Researcher: The target is an acylphosphatase from the candidate phyla of bacteria: MKRITLVITGLVQGVNFRWRAQEEAEKLGLAGYVRNMPDGTVELVAEGAEDQLNALKEWCCRGPRHANVDRCEEKWVRIDEKSFDSFDIRY

The starting binder is this nanobody, numbered sequentially rather than by an antibody scheme: QVQLQESGGGTVQPGGSLKLSCSAAPERTFVIINLGWFRQAPGQEREFVAGISLKNDRPYYADSVKGRFTISRDNAMNAVYLQMNSVKAEDTAVYYCAAMALSIDSDGPVDNQYWGQGTQVTVSS

The predicted pose of the binder on its target:
Amino acid sequence: MKRITLVITGLVQGVNFRWRAQEEAEKLGLAGYVRNMPDGTVELVAEGAEDQLNALKEWCCRGPRHANVDRCEEKWVRIDEKSFDSFDIRY
Amino acid sequence: QVQLQESGGGTVQPGGSLKLSCSAAPERTFVIINLGWFRQAPGQEREFVAGISLKNDRPYYADSVKGRFTISRDNAMNAVYLQMNSVKAEDTAVYYCAAMALSIDSDGPVDNQYWGQGTQVTVSS
């Protein structure tokens, strides 16, 4: 089981990124959270199977309608226990 | 649009307790999905304190307040509370209630963030 942390840079706030990311993560059966950062980026943390995490990453790096993703930074961690039981929009 | 009104601020001694309240009044076409508290000390940027998702009622906290502050809500009253325990001088700030709410437009749900006017909390000896 793995955790991915994504930091997504670009025109990514105010374009329904968090709502659409939640929909996508739920379809993939992933848990975690997504939030807007004060610096204008979007942070997403997800836990689950690597294949599903990669699919979520690919979606996030494309971005939803009206978003413009300039950069998508990723960090991976192997985990023994999940930290989340749902995928939530956070502050 | 969502209207937010904070109350309960005041002066408290170090180690003491204070409870903040916020009432939320969303317009009929808005659905609140997250309620939270932020704070801003003089000369500092506004920082996250605590939040609660209305989807699953799960609270989450900034590291600086974990174990000392508790966020809760009253679904029937559209209210959110911040119980501040074991307060420290560094907790002195204006505390803002925040709401994240969805509204529907032609492209589907659109989320927006809303702020209250703020309530002062002062921790002093």
């Amino acid at each position: 089981m793995k955790r991915i942390t994504l930091v997504i840079t670009g025109l990514v706030q105010g374009v329904n990124f968090r709502w659409r990311a939640q929909e996508e993560a739920e379809k993939l059966g992933l848990a975690g959270y997504v939030r807007n950062m004060p610096d204008g980026t979007v942070e997403l943390v997800a836990e689950g199977a690597e294949d599903q995490l990669n699919a979520l990453k690919e979606w996030c790096c494309r971005g939803p309608r009206h978003a413009n993703v300039d950069r998508c930074e990723e960090k991976w961690v192997r985990i023994d226990e999940k930290s989340f039981d749902s995928f939530d929009i956070r502050y | 649009q969502v209207q937010l009104q904070e109350s309960g601020g005041g002066t408290v001694q170090p180690g003491g307790s204070l409870k903040l309240s916020c009432s939320a009044a969303p317009e009929r076409t808005f659905v609140i999905i997250n309620l939270g508290w932020f704070r801003q000390a003089p000369g500092q940027e506004r920082e996250f304190v605590a939040g609660i998702s209305l989807k699953n009622d799960r609270p989450y906290y900034a590291d600086s307040v974990k174990g000392r502050f508790t966020i809760s809500r009253d679904n029937a009253m559209n209210a959110v509370y911040l119980q501040m325990n074991s307060v420290k001088a560094e907790d002195t700030a204006v505390y803002y209630c925040a709401a994240m709410a969805l509204s529907i437009d032609s492209d589907g749900p659109v989320d927006n963030q809303y702020w209250g006017q703020g309530t002062q909390v002062t921790v002093s000896s």

How does it sit?

Modeller: It has no reliably predicted position on the target. All structures and binding effects here are computed, not measured.

Researcher: Take it as the baseline. Does the binder gain or lose affinity with glutamate in place of Asn34, leucine in place of Met100, arginine in place of Leu102 and glycine in place of Asp107?

Modeller: It is predicted to lose affinity. Neither this mutant nor the baseline docks convincingly, so contacts cannot explain why.

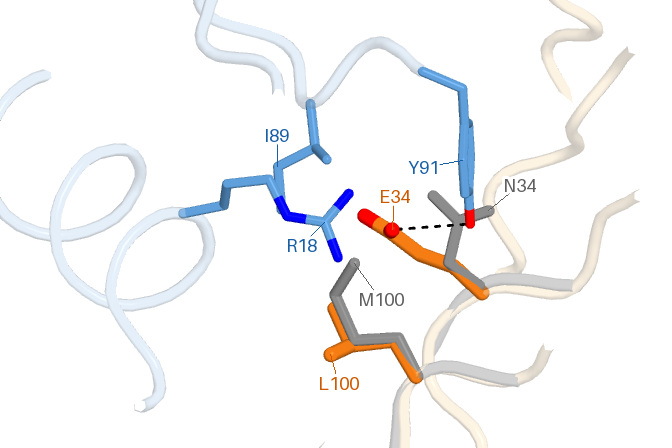
Glutamate at 34 and leucine at 100 near target Arg18, Ile89 and Tyr91, with old side chains gray, new ones orange and target residues blue. These views use one predicted model apiece and draw its polar contacts as dashes; the discussion ignores those that don't recur across predictions.

Researcher: Is it likely to hurt if glutamate in place of Asn34 comes with threonine in place of Pro59, leucine in place of Pro109 and valine in place of Gln113?

Modeller: Yes, predicted binding weakens. These substitutions span all three binding loops, and the mutant's placement stays uncertain.

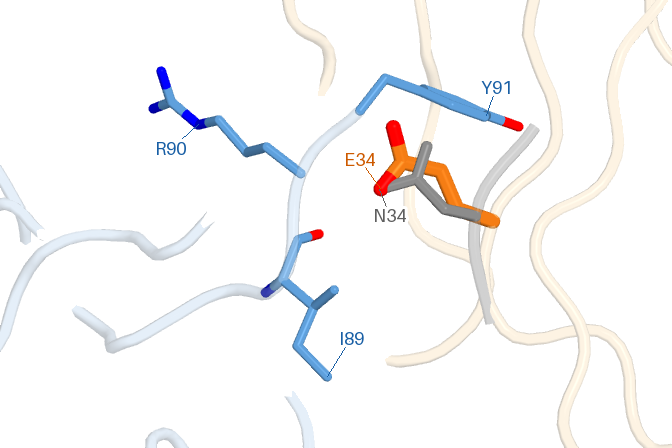
Glutamate in place of Asn34, with target Ile89, Arg90 and Tyr91.

Researcher: With arginine in place of Tyr60 and leucine in place of Ile104, how does binding compare?

Modeller: It is modelled as worse. CDR2 trades an aromatic ring for a positive charge and CDR3 changes subtly, with no dependable interface to interpret.

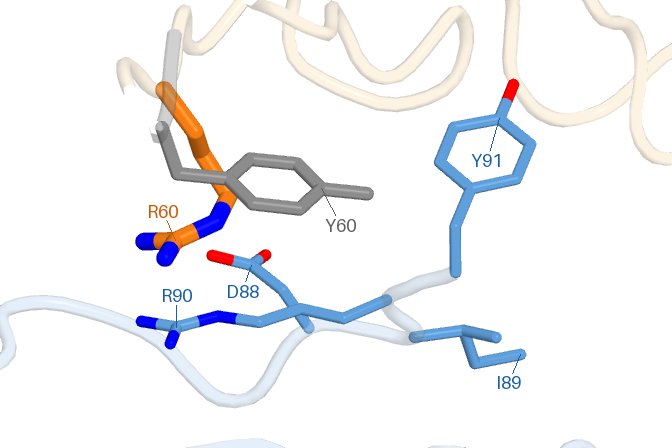
Arginine in place of Tyr60, with target Asp88 through Tyr91.

Researcher: Would leucine in place of Gly36, with valine in place of Tyr60, mature affinity?

Modeller: No, it erodes predicted affinity. CDR1 gains bulk and CDR2 loses some, but the pose remains unresolved.

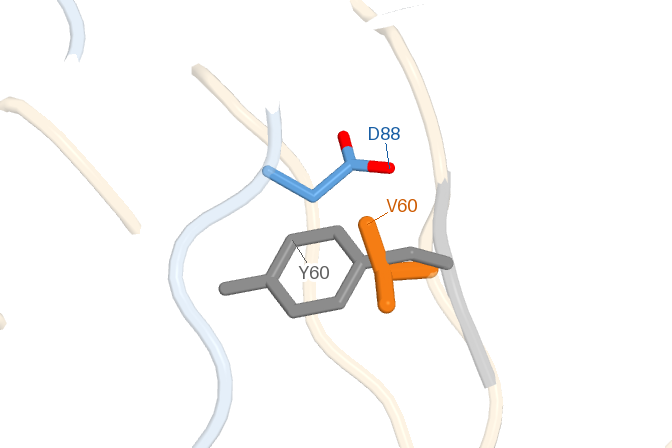
Valine in place of Tyr60, with target Asp88.

Researcher: Do valine in place of Ile33 and serine in place of Asp111 raise or lower affinity?

Modeller: They are expected to lower it. Both side chains shrink and CDR3 loses a negative charge, again without trustworthy contacts.

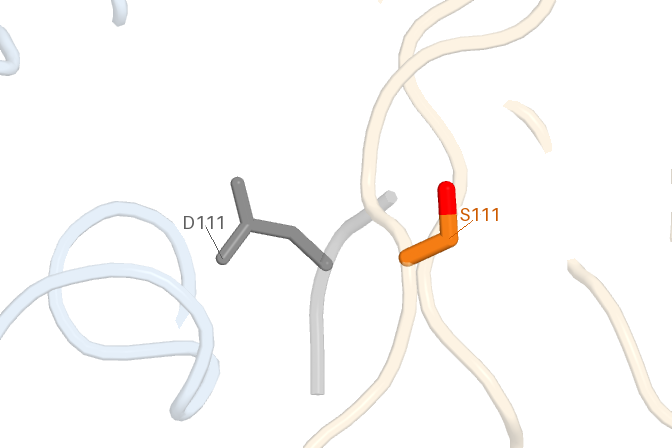
Serine in place of Asp111, with no target residue close enough to draw.

Researcher: Would tyrosine in place of Gly36 and serine in place of Asn56 hurt?

Modeller: Yes, in the prediction. A large ring arrives where there is no side chain, but without a settled pose I cannot blame crowding.

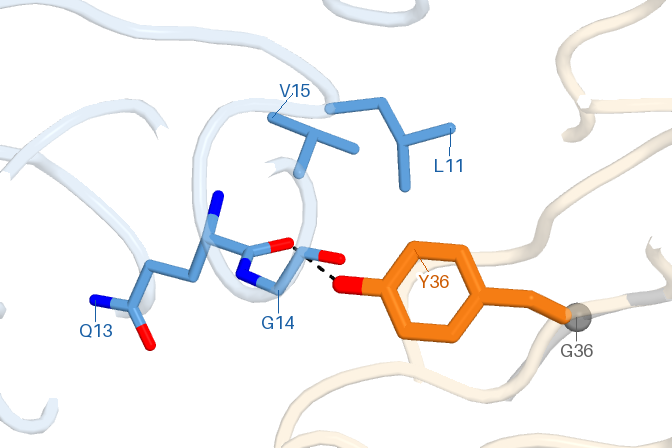
Tyrosine in place of Gly36, with target Leu11, Gln13, Gly14 and Val15.

Researcher: How does a mutant compare that has leucine in place of Met100, glycine in place of Asp107, leucine in place of Pro109 and valine in place of Gln113?

Modeller: Its computed binding is worse. CDR3 becomes less polar and probably more flexible, and still finds no definite position.

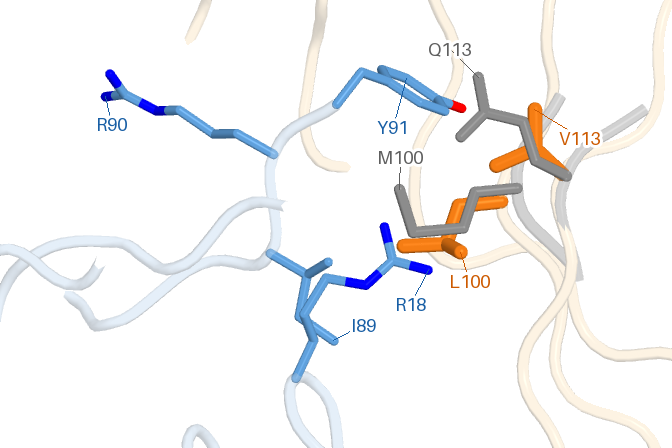
Leucine at 100 and valine at 113, with target Arg18, Ile89, Arg90 and Tyr91.

Researcher: Would aspartate in place of Asn34, glutamine in place of Tyr60, valine in place of Met100 and glutamine in place of Val110 count as maturation?

Modeller: No, predicted affinity falls. Docking is too uncertain to explain it, and the starting design remains the baseline.

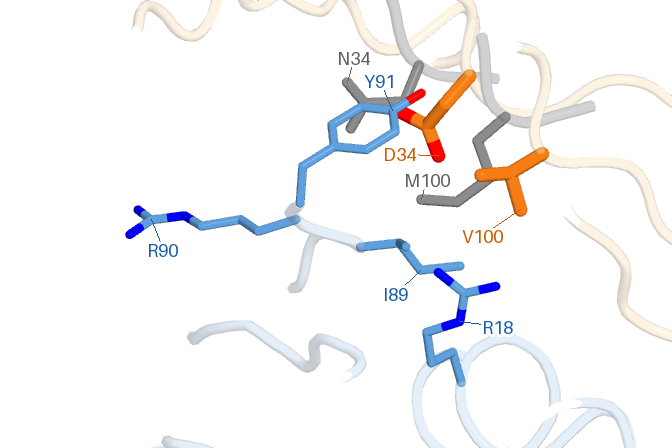
Valine at 100 and aspartate at 34, with target Arg18, Ile89, Arg90 and Tyr91.

Researcher: Is affinity gained or lost with leucine in place of Ile104, proline in place of Ser106, tyrosine in place of Val110 and aspartate in place of Gln113?

Modeller: It is predicted to be gained, and a credible pose appears. The binder's Tyr110 rests against target Gly14, Val15 and His66, hydrogen bonding to the histidine, while its Asp113 forms a salt bridge with target Arg18. The new leucine and proline make no lasting contact. The ring and charge pair plausibly anchor CDR3, though no substitution is isolated. All four enter the baseline.

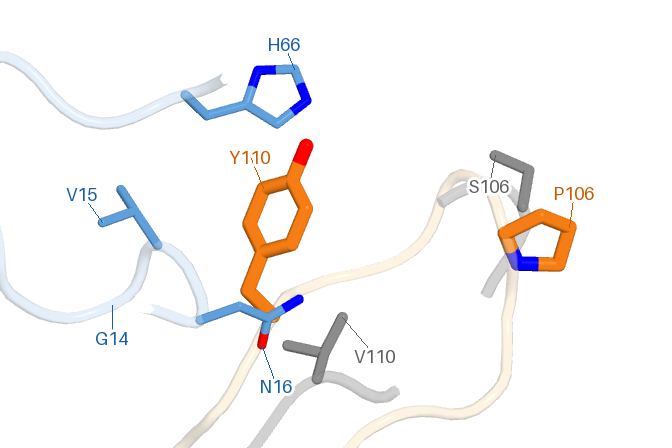
Tyrosine at 110 and proline at 106, with target Gly14, Val15, Asn16 and His66.

Researcher: Are aspartate in place of Gly36 and threonine in place of Ala99 likely to hurt?

Modeller: Yes, predicted binding drops sharply and the pose dissolves. In the baseline, Gly36 grazes the target's terminal Tyr91, and the backbone of Ala99 hydrogen bonds to it. A charge and a branched side chain may be hard to accommodate around that ring.

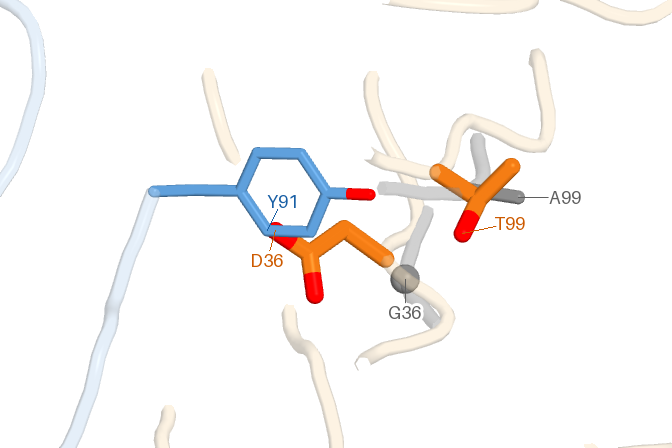
Aspartate at 36 and threonine at 99, overlaid on the baseline pose with target Tyr91.

Researcher: Following aspartate in place of Asn34 and serine in place of Tyr110, how does the binder compare?

Modeller: It is modelled to bind worse, with no reliable pose. The binder's Asn34 normally hydrogen bonds to the backbone of target Ile89 and lies against target Tyr91. Serine is also too small to cover the patch under the binder's Tyr110. Either change could matter.

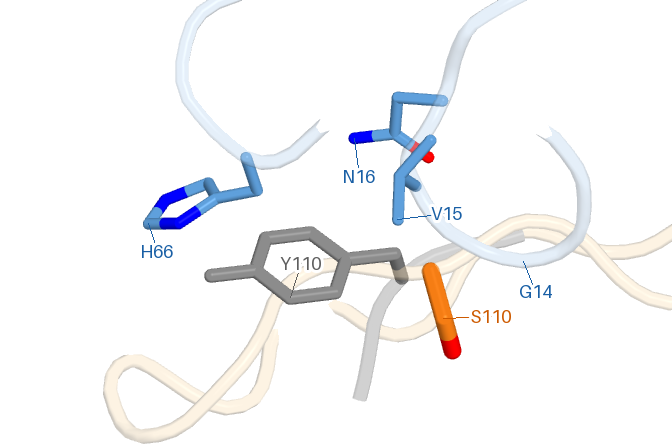
Serine in place of Tyr110, with target Gly14, Val15, Asn16 and His66.

Researcher: Would valine in place of Ile33, glutamine in place of Leu35, arginine in place of Met100 and glutamate in place of Asp111 mature affinity?

Modeller: No, they severely erode predicted affinity, and docking becomes uncertain. In the baseline, Ile33 touches target Trp19, Leu35 brushes target Tyr91, and Met100 lies against target Ile89 and Tyr91. The binder's Asp111 hydrogen bonds to target Asn16 and pairs with target Arg18. Arginine may suit the hydrophobic site poorly, and glutamate's extra length could misalign those polar bonds.

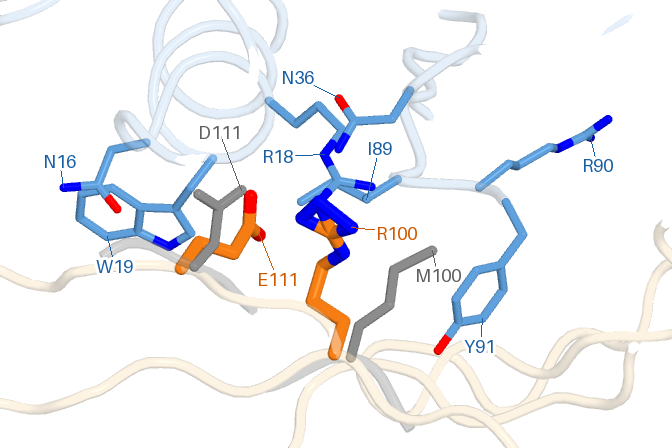
Glutamate at 111 and arginine at 100, with target residues including Asn16, Arg18, Ile89 and Tyr91.

Researcher: Do arginine in place of Val31 and isoleucine in place of Met100 bring a gain or a loss?

Modeller: A predicted gain, and both join the baseline. The arginine just reaches target Trp19, where valine has no persistent contact. The isoleucine keeps methionine's packing and backbone bond with target Tyr91, but leans on target Arg18 instead of Ile89. The binder's Asp113 also gains a hydrogen bond to target Asn36. A stiffer hydrophobic side chain may seat CDR3 better, though the arginine could contribute.

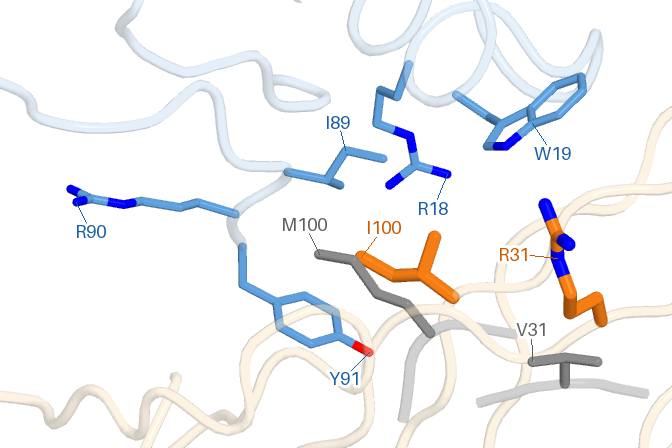
Isoleucine at 100 and arginine at 31, with target Arg18, Trp19, Ile89, Arg90 and Tyr91.

Researcher: Would serine in place of Gly36 and arginine in place of Ser103 hurt the interaction?

Modeller: No, they are expected to help, and both are carried forward. The binder's Ser36 packs against target Tyr91, which glycine only skims, perhaps filling a small gap. Its Arg103 has no stable contact and gives up serine's backbone bond to target Asn16.

Elsewhere, the binder's Lys55 and Asn56 gain hydrogen bonds to the target's Phe87 backbone and Ser86 respectively, and its Ile100 reaches target Ile89. The hydrogen bonds from binder Asn34, Ile100 and Asp113 to target Ile89, Tyr91 and Asn36, respectively, are lost. The benefit may lie in this overall resettling.

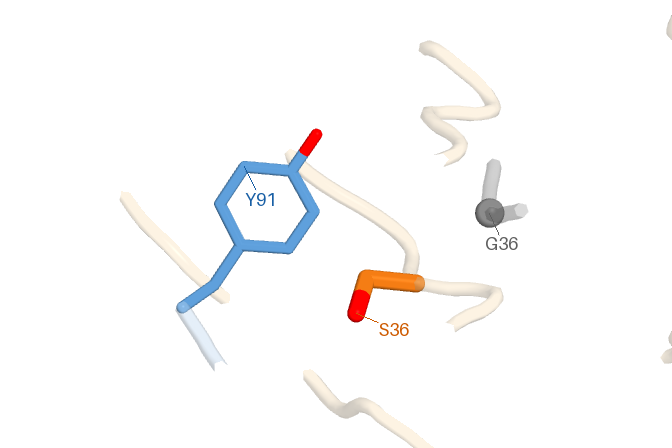
Serine in place of Gly36, with target Tyr91.

Researcher: How does binding compare after aspartate in place of Ile100, glycine in place of Asp105, arginine in place of Pro109 and histidine in place of Asn112?

Modeller: It is predicted to be much worse, with no convincing pose. The baseline's Ile100 lies along target Ile89, Arg90 and Tyr91, and its Pro109 sits on target Trp19 with a backbone bond to target Asn16. Charges at these two packing positions are the likeliest cause, since the binder's Asp105 has no regular contact and its Asn112 only brushes target Arg18.

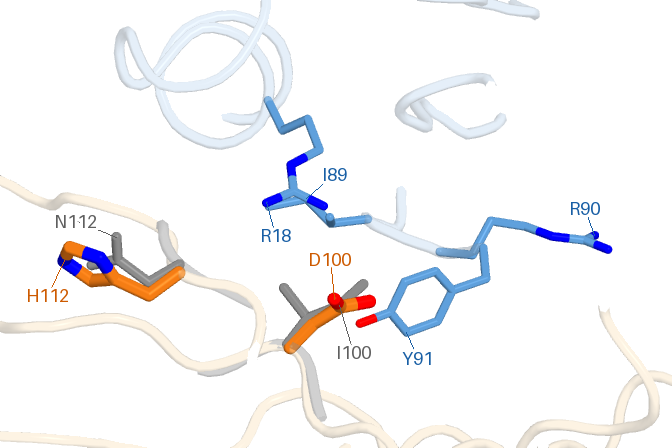
Aspartate at 100 and histidine at 112, overlaid on the baseline pose with target Arg18, Ile89, Arg90 and Tyr91.

Researcher: Would aspartate in place of Asn34, with serine in place of Gly108, be affinity-maturing?

Modeller: No, predicted affinity stays about flat, so the baseline stands. The asparagine lightly touches target Ile89 through Tyr91, whereas aspartate packs against Tyr91 and hydrogen bonds to it. Binder position 108 makes no lasting contact either way.

The pose shifts, and gains seem to offset losses. The binder's Ala98 and Arg103 gain backbone bonds to target Tyr91 and Asn16, and its Leu104 meets target Trp19. Its Ile33, Phe48 and Lys55 lose their respective holds on target Ile89, Tyr91 and Phe87.

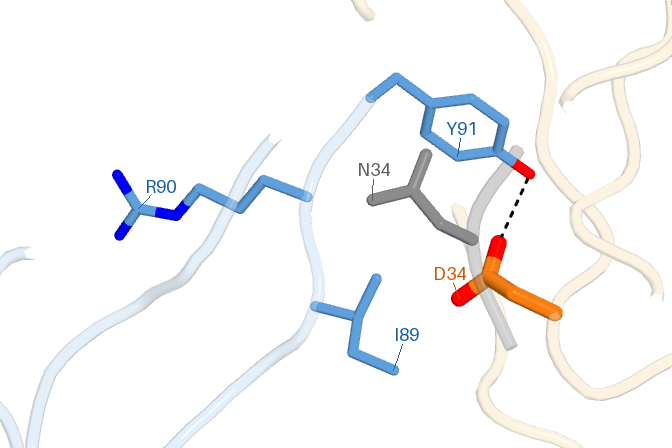
Aspartate in place of Asn34, with target Ile89, Arg90 and Tyr91.

Researcher: Does the binder gain or lose with asparagine in place of Asp57 and arginine in place of Tyr60?

Modeller: It loses heavily in the prediction. The binder's Tyr60 lies against target Arg90 and hydrogen bonds to the backbone of target Tyr91. Arginine drops that bond and puts a positive charge beside Arg90, so repulsion is a likely cause. Binder position 57 stays out of steady contact.

The binder's Ile33, Phe48 and Lys55 again lose those holds. New contacts from its Ile33, Arg58 and Ile100 to target Trp19, Ser86 and Arg18 apparently cannot compensate.

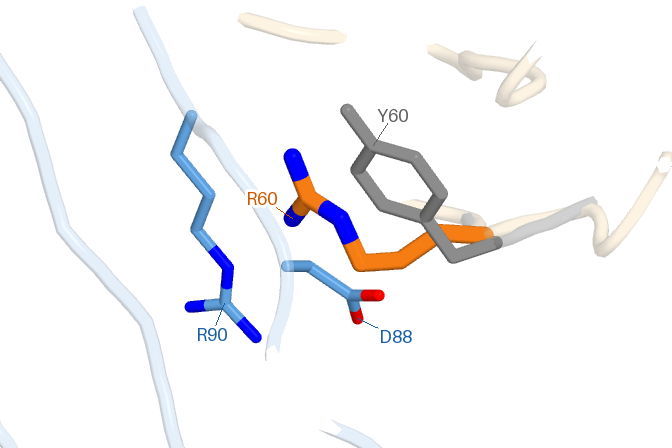
Arginine in place of Tyr60, with target Asp88 and Arg90.

Researcher: Is aspartate in place of Asn34 harmful alongside alanine in place of Pro59?

Modeller: Yes, computed binding is far weaker. The aspartate again packs and hydrogen bonds with target Tyr91, but the binder's Asn56 loses its bonds to target Ser86 and Asp88. Neither proline nor alanine holds a target contact. Since the same aspartate is tolerated alongside serine at 108, I suspect the proline shapes CDR2, though it is never changed alone.

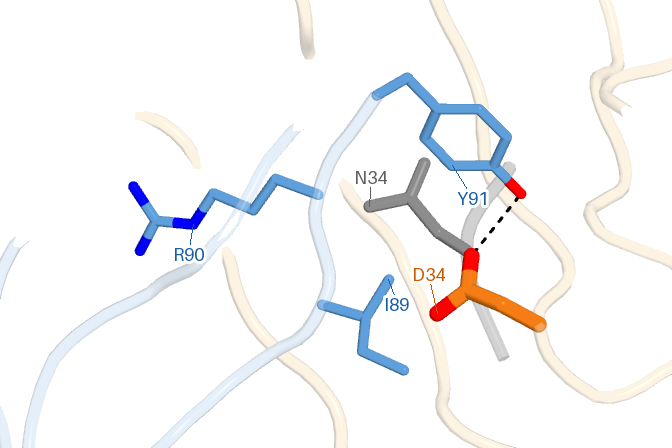
Aspartate in place of Asn34, with target Ile89, Arg90 and Tyr91.

Researcher: With tyrosine in place of Asn34 and valine in place of Ile100, how does the mutant compare?

Modeller: It is predicted to bind much worse and has no dependable pose. Both original residues face target Ile89 through Tyr91. Tyrosine may crowd that stretch, while the shorter valine may cover less of it.

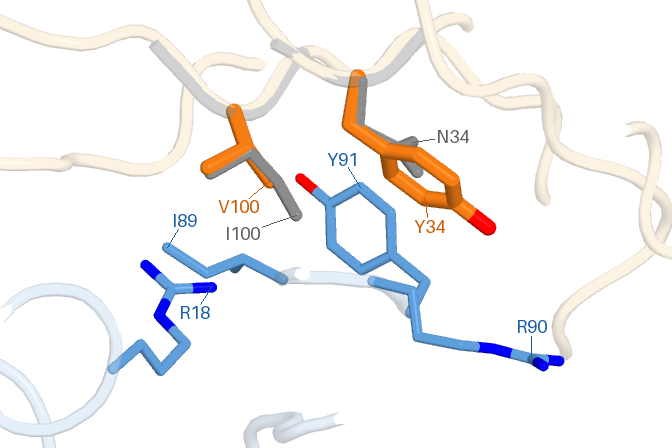
Valine at 100 and tyrosine at 34, overlaid on the baseline pose with target Arg18, Ile89, Arg90 and Tyr91.

Researcher: Which design is best overall, and what does this target want?

Modeller: The standing baseline, which has a confident interface and far better predicted binding than the start. It carries Arg31, Ser36, Ile100, Arg103, Leu104, Pro106, Tyr110 and Asp113: QVQLQESGGGTVQPGGSLKLSCSAAPERTFRIINLSWFRQAPGQEREFVAGISLKNDRPYYADSVKGRFTISRDNAMNAVYLQMNSVKAEDTAVYYCAAIALRLDPDGPYDNDYWGQGTQVTVSS

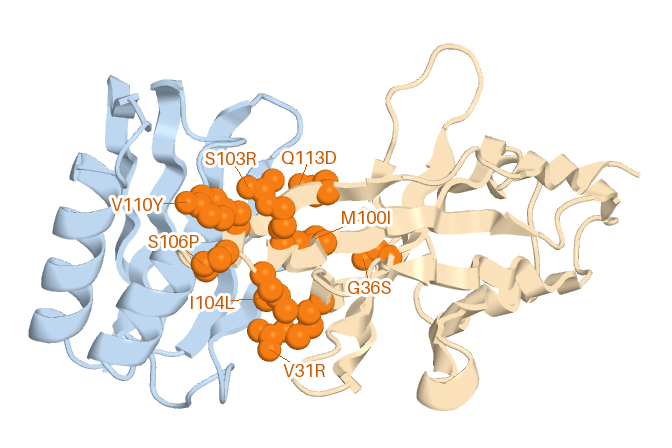
The final complex, with the target pale blue, the binder pale orange and side chains that differ from the start as orange spheres.

The predictions favor enclosing the target's Tyr91 with small residues at binder positions 36, 98 and 99, framework Phe38 and Phe48, and hydrophobic Ile100. Beside it, binder Ile33 covers target Ile89, and aromatic Tyr60 lies against target Arg90.

They also favor matched charges: binder Asp111 and Asp113 against target Arg18, Lys55 against target Glu26, and Arg58 against target Asp85. The binder's Asn56 supplies hydrogen bonds to target Ser86 and Asp88. Its nonpolar Leu102 and Pro109 cover target Trp19, and its Tyr110 now rests on target Asn16.

They disfavor a positive charge at binder position 60, charges at 100 or 109, bulk at 34 or 36, and losing Pro59. Each warning comes from combined substitutions, so it remains an inference.